Scientist: What surface of the target does this antibody Fv cover?

Colleague: A largely helical patch, with adjoining loops, on a SAM domain-containing protein from Selaginella moellendorffii. Every structure and binding outcome here comes from computation, not experiment.

Scientist: Numbering runs sequentially along each chain, not by an antibody scheme.

The target is: MQTLEEYLGNGVLAGSSKIFTTNGYDDVHSLKSMTKNDMKSLGLTKQQQNALELRAFLDGHGLFEYADALEATRKTLAELRRGSSSVLSTRYGMKKGHASRFMEQESPLGDPKFTAGGCYLFNFTCLCNP

The starting binder is: VH: EVKLQESGAELVKPGASVKLSCKASGYTFTSYFMDWVKQRPGQGLEWIGNIYPYRGAANYNEKFKNKATLTVDTSSSTAYMQLSSLTSDDSAVYYCARVGASYSSGSSNLYVFWGQGTSVTVSS VL: DIVMTQSQKFMSTSVGDRVSITCKASQNVRKYLSWYQQKPGKSPKPLIYWASNRHTGVPDRFTGSRSGTDFTLTISNVQSEDLADYFCEQDDGDVLTFGAGTKLELK

Folding the sequences together gives this model.
Amino acid sequence: MQTLEEYLGNGVLAGSSKIFTTNGYDDVHSLKSMTKNDMKSLGLTKQQQNALELRAFLDGHGLFEYADALEATRKTLAELRRGSSSVLSTRYGMKKGHASRFMEQESPLGDPKFTAGGCYLFNFTCLCNP
Amino acid sequence: EVKLQESGAELVKPGASVKLSCKASGYTFTSYFMDWVKQRPGQGLEWIGNIYPYRGAANYNEKFKNKATLTVDTSSSTAYMQLSSLTSDDSAVYYCARVGASYSSGSSNLYVFWGQGTSVTVSS
Amino acid sequence: DIVMTQSQKFMSTSVGDRVSITCKASQNVRKYLSWYQQKPGKSPKPLIYWASNRHTGVPDRFTGSRSGTDFTLTISNVQSEDLADYFCEQDDGDVLTFGAGTKLELK
Repeated sequence: MQTLEEYLGNGVLAGSSKIFTTNGYDDVHSLKSMTKNDMKSLGLTKQQQNALELRAFLDGHGLFEYADALEATRKTLAELRRGSSSVLSTRYGMKKGHASRFMEQESPLGDPKFTAGGCYLFNFTCLCNP
Repeated sequence: EVKLQESGAELVKPGASVKLSCKASGYTFTSYFMDWVKQRPGQGLEWIGNIYPYRGAANYNEKFKNKATLTVDTSSSTAYMQLSSLTSDDSAVYYCARVGASYSSGSSNLYVFWGQGTSVTVSS
Repeated sequence: DIVMTQSQKFMSTSVGDRVSITCKASQNVRKYLSWYQQKPGKSPKPLIYWASNRHTGVPDRFTGSRSGTDFTLTISNVQSEDLADYFCEQDDGDVLTFGAGTKLELK
């Protein structure tokens, strides 16, 4: 079982579990349910919001082993996914099959969608990153 | 204040090995890739590879895969690079650095830092 | 590997002038280009990240711009302390690669 501290990792979210638990986000499932408005209301920085988005995506695709390393690139989830999959393996140490999975846009329903204004669906969650 | 303090200059014989160090301070050492870069006289900079200190996992430019070995000691916040089977082509200044793109974010957007460089001279 | 070409190795200028240093990528690197200043015997100092963003503490006379794969560092109102090597670096390919540098000299 992944603890909240293990999920928050060793980057910009390290040591911030209390702000989440104090507000009822006391397990990984609850933490992953936060909206962008929820994150803003907690006073999270843009970097922290981007880190949460990245970690939720990686966890939902069975790629969480890469969470700290990919956060360390200082690129957002969107920025990483607009790049080359070969960069993920050669620069950031992702196995090739994992890099391919990271770059796929298919949801569990097989129909990834983007909307105008930079939002897209991921695991039934609209991810907006203007 | 972020600092990357590299070890002192090295004079070495061909065929030997050398281990360079880079001590980091002023930031969470395990949270960022550490890169190593070679600079030869006449302005050729070459990326050797990087290491992610939390996992100790290194990634190499194929050109240096059989020349350099990157390691870390997280308890001392120190990155190391060992260069093996030295030749005159290995004579250069070697930098440790946090390089590459950074977040487009507020006042804490200072993610690019370079060590002062370590000169390695391989005697003929 | 992505080749970063700085076609001019040397540029002569005068204090108060405007100078432009170019860097061309052999393929699209998107915005992921940085500019560095390096003085003799010193390590590189970061100037610009993501093509056009100044690092903290860099004077606003330094500006970066991009047109496709062509990148430009412009120094307006050149000062004597701006005499240095300037090189670009891309962070979008499998291997980080650097331009060979342009040395800015006073006339």

What comes of heavy-chain Y52E with light-chain D94Y and L96K?

Colleague: Y52 lies against target D68, A69 and A72, hydrogen-bonding to D68's backbone. D94 touches target S86, V87 and T90, and L96 meets target R91. The modelled interaction gets far weaker, with no reliable placement to reveal new contacts. Lysine beside arginine may be repulsive, but no replacement is isolated.

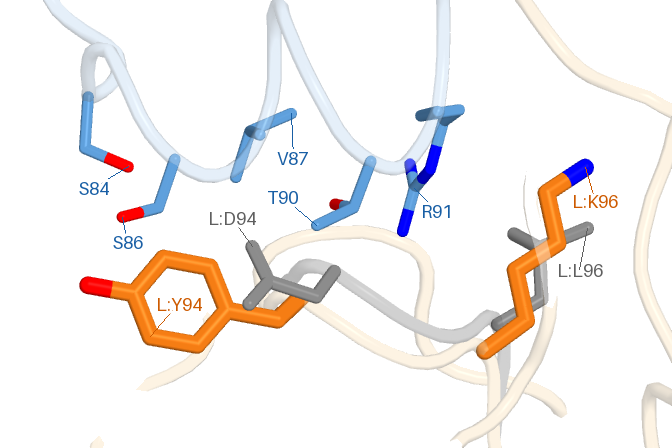
Light-chain D94Y and L96K near target S86 and R91, with old side chains gray, new ones orange and target residues blue. Throughout, dashed lines are the polar contacts of just the one model drawn; the text goes by what most predictions agree on, which may be fewer bonds.

Scientist: And heavy-chain Y52S with Y111N?

Colleague: Y52 covers target A69 and A72, while Y111 leans on target R74. This design underperforms badly in silico and cannot be placed confidently. Small polar residues probably cannot replace the rings' broad surfaces.

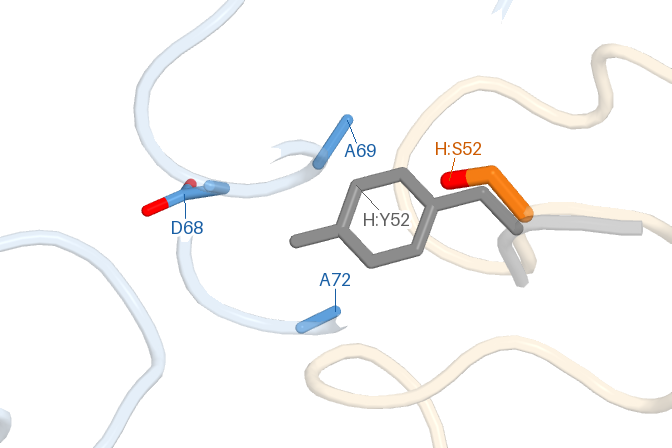
Heavy-chain Y52S beside target D68, A69 and A72.

Scientist: What about heavy-chain Y52S with S105K?

Colleague: Y52 has those same partners, and S105 has no steady one. The modelled interaction becomes much weaker, its geometry uncertain. Losing the tyrosine is the likelier cause.

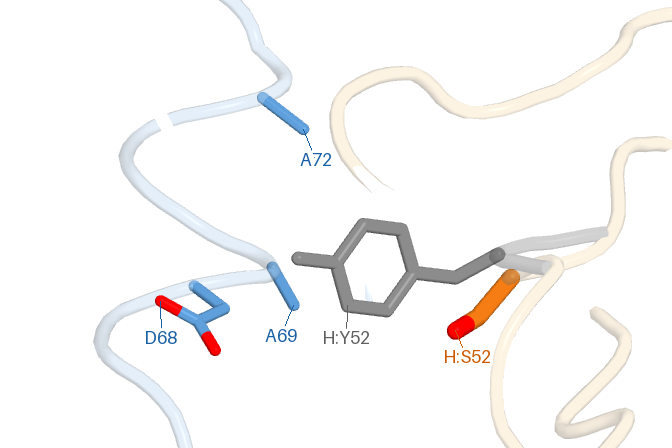
Heavy-chain Y52S with target D68, A69 and A72.

Scientist: How do heavy-chain N59D and light-chain R30Y fare?

Colleague: N59 hydrogen-bonds to the target backbone at R91 and G93, and R30 does so at R82. The design falls far behind in silico, without a dependable pose. Aspartate lacks asparagine's side-chain hydrogen-bond donor, which may matter.

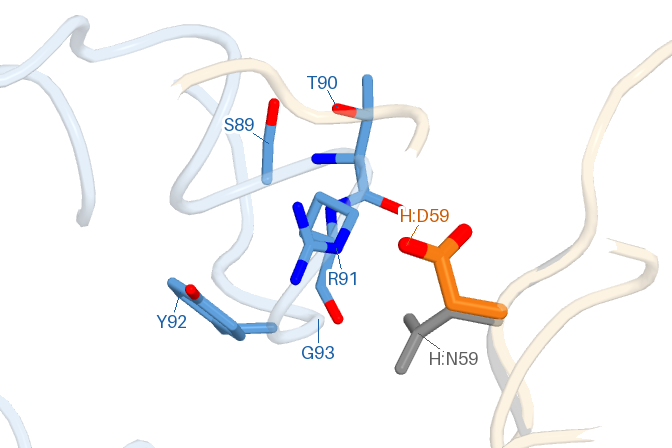
Heavy-chain N59D near target R91 and G93.

Scientist: Take heavy-chain Y52R with light-chain D91N and L96D.

Colleague: Y52 rests on the target helix around A69. D91 forms a salt bridge with target R91, which L96 also touches. The modelled interaction gets far weaker, and the new contacts are unknown. Losing both nonpolar contact and a charge pair could explain it.

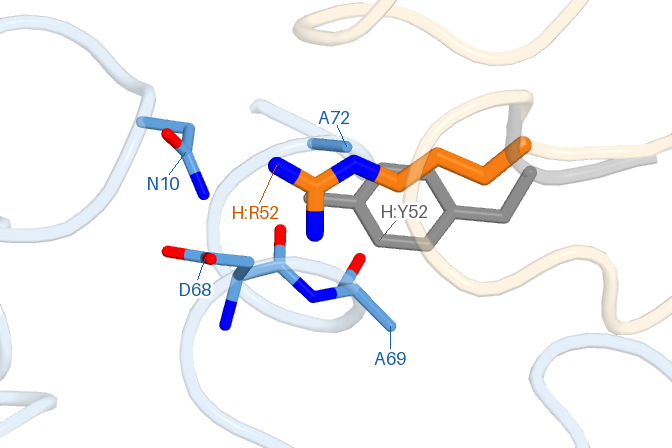
Heavy-chain Y52R near target D68, A69 and A72.

Scientist: And heavy-chain Y54W with light-chain G93N and L96R?

Colleague: Y54 hydrogen-bonds to target N10, while G93's backbone and L96 meet target R91. This design underperforms heavily in silico, with no settled pose. Crowding or like-charge repulsion is plausible. The starting binder remains the running best.

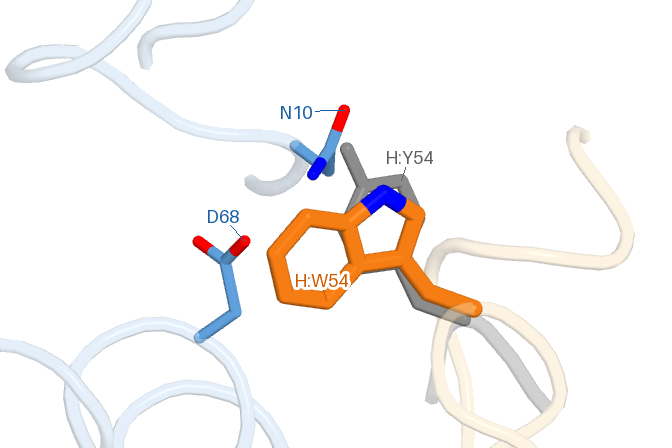
Heavy-chain Y54W near target N10 and D68.

Scientist: What about heavy-chain Y32F and A101E with light-chain Y32F?

Colleague: Heavy-chain Y32 rests against target R74, A101 grazes target T73 to K75, and light-chain Y32 brushes target K75 and E79. The modelled interaction gets far stronger, making this the running best. Heavy-chain F32 keeps its contact, E101 reaches target Q47, and light-chain F32 has no steady partner. Heavy-chain S31 shifts its hydrogen bonding from target N10 to R74. The interface may settle more favorably, though the credit cannot be divided.

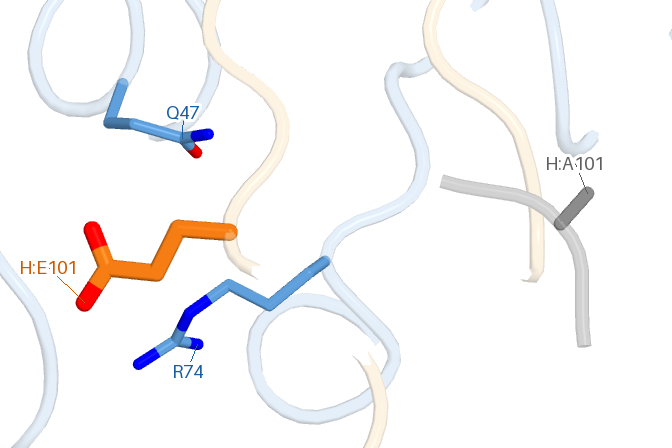
Heavy-chain A101E with target Q47 and R74.

Scientist: From there, heavy-chain Y52T, S104E and S107D?

Colleague: Y52 still covers target D68, A69 and A72, and neither serine has a lasting contact. The design strongly underperforms in silico, leaving its placement unclear. Threonine is probably too small to stand in for the ring, although the added charges could contribute.

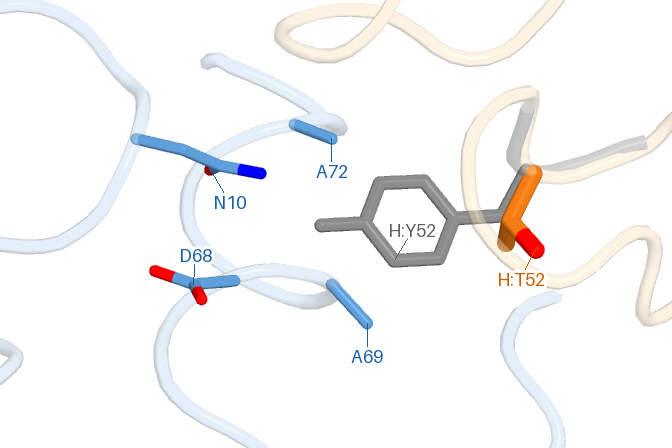
Heavy-chain Y52T beside target D68, A69 and A72.

Scientist: How about heavy-chain S31N with light-chain R30K?

Colleague: S31 hydrogen-bonds to target R74 through backbone and side chain, and R30 bonds to target R82's backbone. This design outperforms in silico and becomes the running best. N31 retains only the backbone bond, and K30 just grazes target R82, so the contacts don't explain the gain.

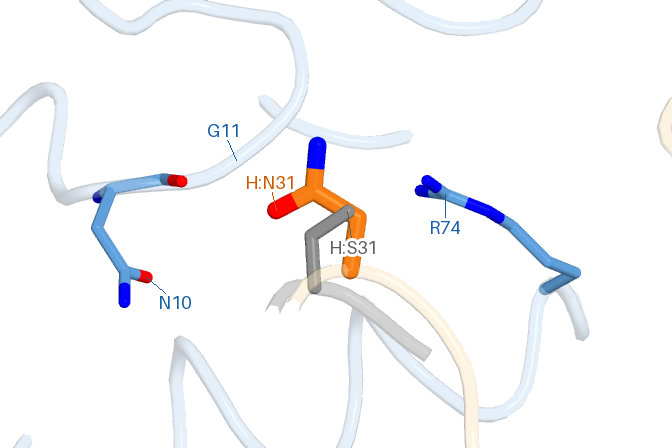
Heavy-chain S31N near target N10, G11 and R74.

Scientist: And heavy-chain N31R, N50E and Y54K?

Colleague: The old residues meet target R74, R91's backbone and N10, respectively. The modelled interaction gets much weaker, and no trustworthy pose emerges. New charges may suit these neutral residues' sites poorly.

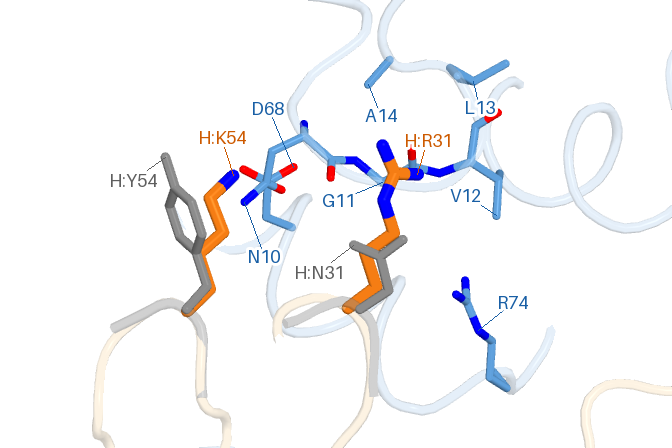
Heavy-chain N31R and Y54K near target N10, D68 and R74.

Scientist: What happens with heavy-chain N109R and light-chain W50H?

Colleague: N109 hydrogen-bonds to target K75, and W50 lies against target E79. The design underperforms by a wide margin in silico. R109 gains a salt bridge with target E79, but H50 makes no steady contact, light-chain D91 loses its bridge to target K75, and light-chain L96 leaves target R91. Those losses apparently outweigh the new pair.

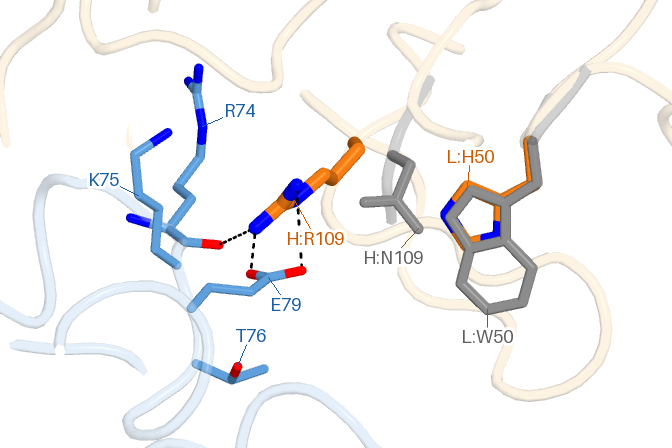
Heavy-chain N109R and light-chain W50H near target K75 and E79.

Scientist: Consider heavy-chain S108A with light-chain K30Y.

Colleague: S108 touches target R74 and bonds to its backbone, while K30 brushes target R82. The modelled interaction is about unchanged, so the running best stays. A108 keeps the touch without the bond, and Y30 has no steady partner. A new salt bridge from light-chain D92 to target R82 may offset the losses, which include heavy-chain Y52's hydrogen bond.

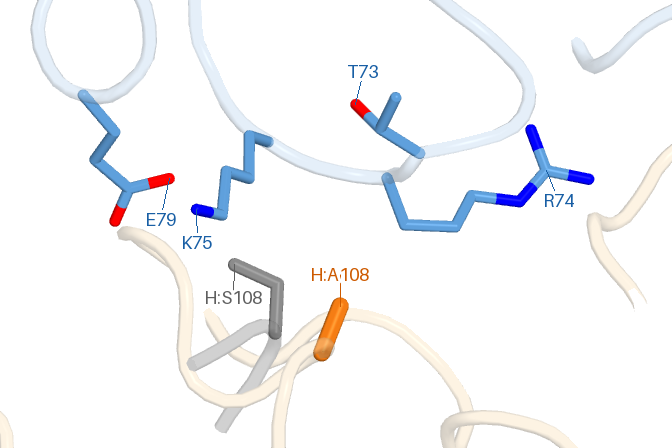
Heavy-chain S108A near target R74 and K75.

Scientist: And heavy-chain N31Y and S108M with light-chain G93E?

Colleague: N31 and S108 hydrogen-bond to target R74, and G93 skims target V87 and R91. The modelled interaction becomes far weaker. Y31 turns to target G11 and V12, M108 makes only glancing contacts, and E93's backbone bonds to target R91. Losing the bonds to target R74 may be the cost.

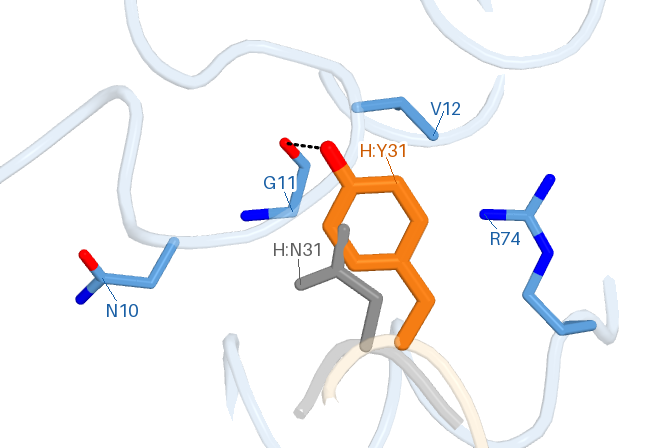
Heavy-chain N31Y with target G11, V12 and R74.

Scientist: What about heavy-chain Y52W and Y54T with light-chain G93Y?

Colleague: Y52 covers target D68, A69 and A72, Y54 meets target N10, and G93 skims target V87 and R91. This design greatly underperforms in silico. W52 loses target A72 and the backbone bond, T54 has no steady contact, and Y93 only brushes the surface. Aromatic character alone may not suffice at heavy-chain 52.

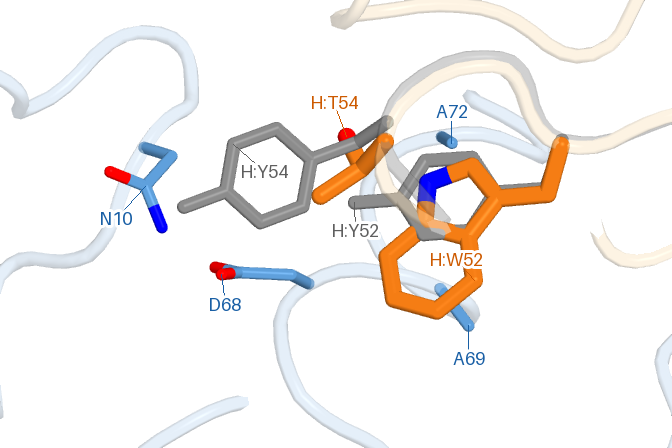
Heavy-chain Y52W and Y54T near target N10, D68, A69 and A72.

Scientist: How does heavy-chain G106Y fare with light-chain D92Y and D94G?

Colleague: G106 has no steady partner, D92 grazes target S84 and V87, and D94 contacts target S86, V87 and T90. The modelled interaction gets stronger, giving a new running best. Light-chain Y92 lies against target G83 and S84, its backbone bonding to S84, and G94's backbone bonds to target S86 and R91. Y106 remains unengaged, so a closer light-chain fit is the likelier reason.

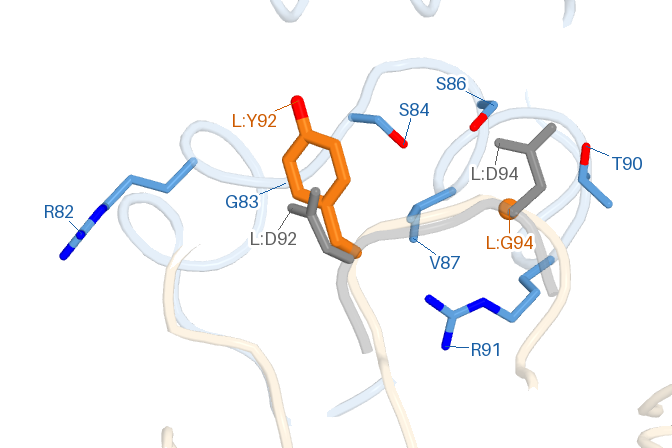
Light-chain D92Y and D94G near target G83, S84, S86 and R91.

Scientist: And heavy-chain S102D, Y103W and S108A?

Colleague: S102 brushes target Q47, Y103 rests on it, and S108 contacts target R74, K75 and E79. The design is roughly level in silico and is not carried forward. D102 still brushes target Q47, W103 loses contact, and A108 touches target R74 and K75 without hydrogen bonds. The lost contacts seem dispensable.

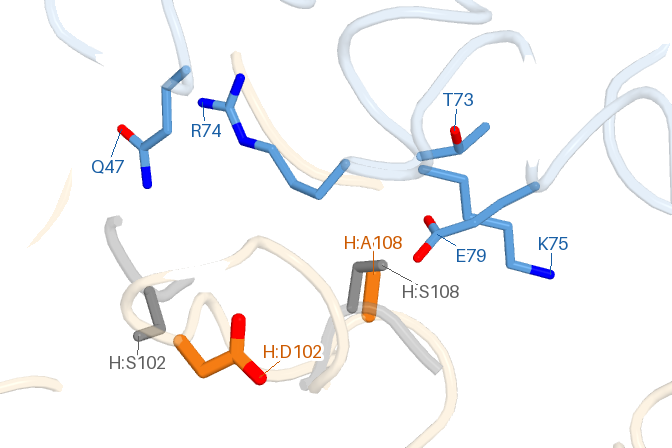
Heavy-chain S108A and S102D near target Q47, R74 and K75.

Scientist: Which design is best overall?

Colleague: The one carrying heavy-chain S31N, Y32F, A101E and G106Y with light-chain R30K, Y32F, D92Y and D94G. It far outperforms the start in silico.

Its sequence is: VH: EVKLQESGAELVKPGASVKLSCKASGYTFTNFFMDWVKQRPGQGLEWIGNIYPYRGAANYNEKFKNKATLTVDTSSSTAYMQLSSLTSDDSAVYYCARVGESYSSYSSNLYVFWGQGTSVTVSS VL: DIVMTQSQKFMSTSVGDRVSITCKASQNVKKFLSWYQQKPGKSPKPLIYWASNRHTGVPDRFTGSRSGTDFTLTISNVQSEDLADYFCEQDYGGVLTFGAGTKLELK

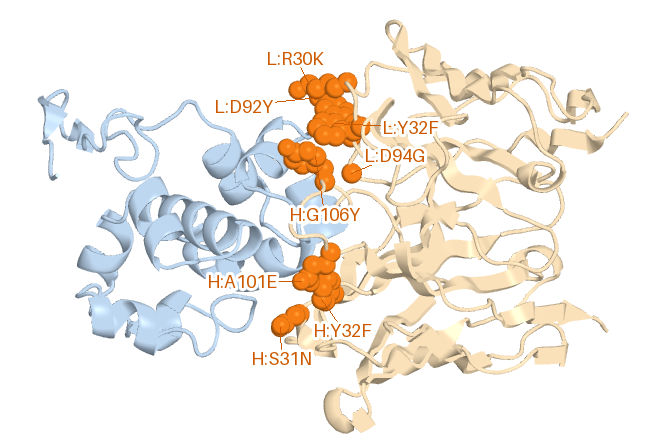
The final complex, with the target pale blue, the binder pale orange and side chains that differ from the start as orange spheres.

Scientist: So what does this target want from a binder?

Colleague: The predictions favor aromatic cover over target A69 and A72, from heavy-chain F33 and Y52, and over target E79, from light-chain W50. Around target R91, they favor acidic light-chain D91, nonpolar light-chain L96 and heavy-chain W47, and backbone-bonding amides at heavy-chain N50 and N59. Target R74 suits heavy-chain F32's ring, N31's backbone and a small residue at heavy-chain 108. Heavy-chain E101 beside target Q47, and light-chain Y92 and G94 along target G83 to S86, accompany predicted gains.

The predictions argue against replacing heavy-chain Y52, putting a charge at light-chain 96, or trading established contacts for a salt bridge. Because the replacements come in groups, each preference for a single position remains an inference.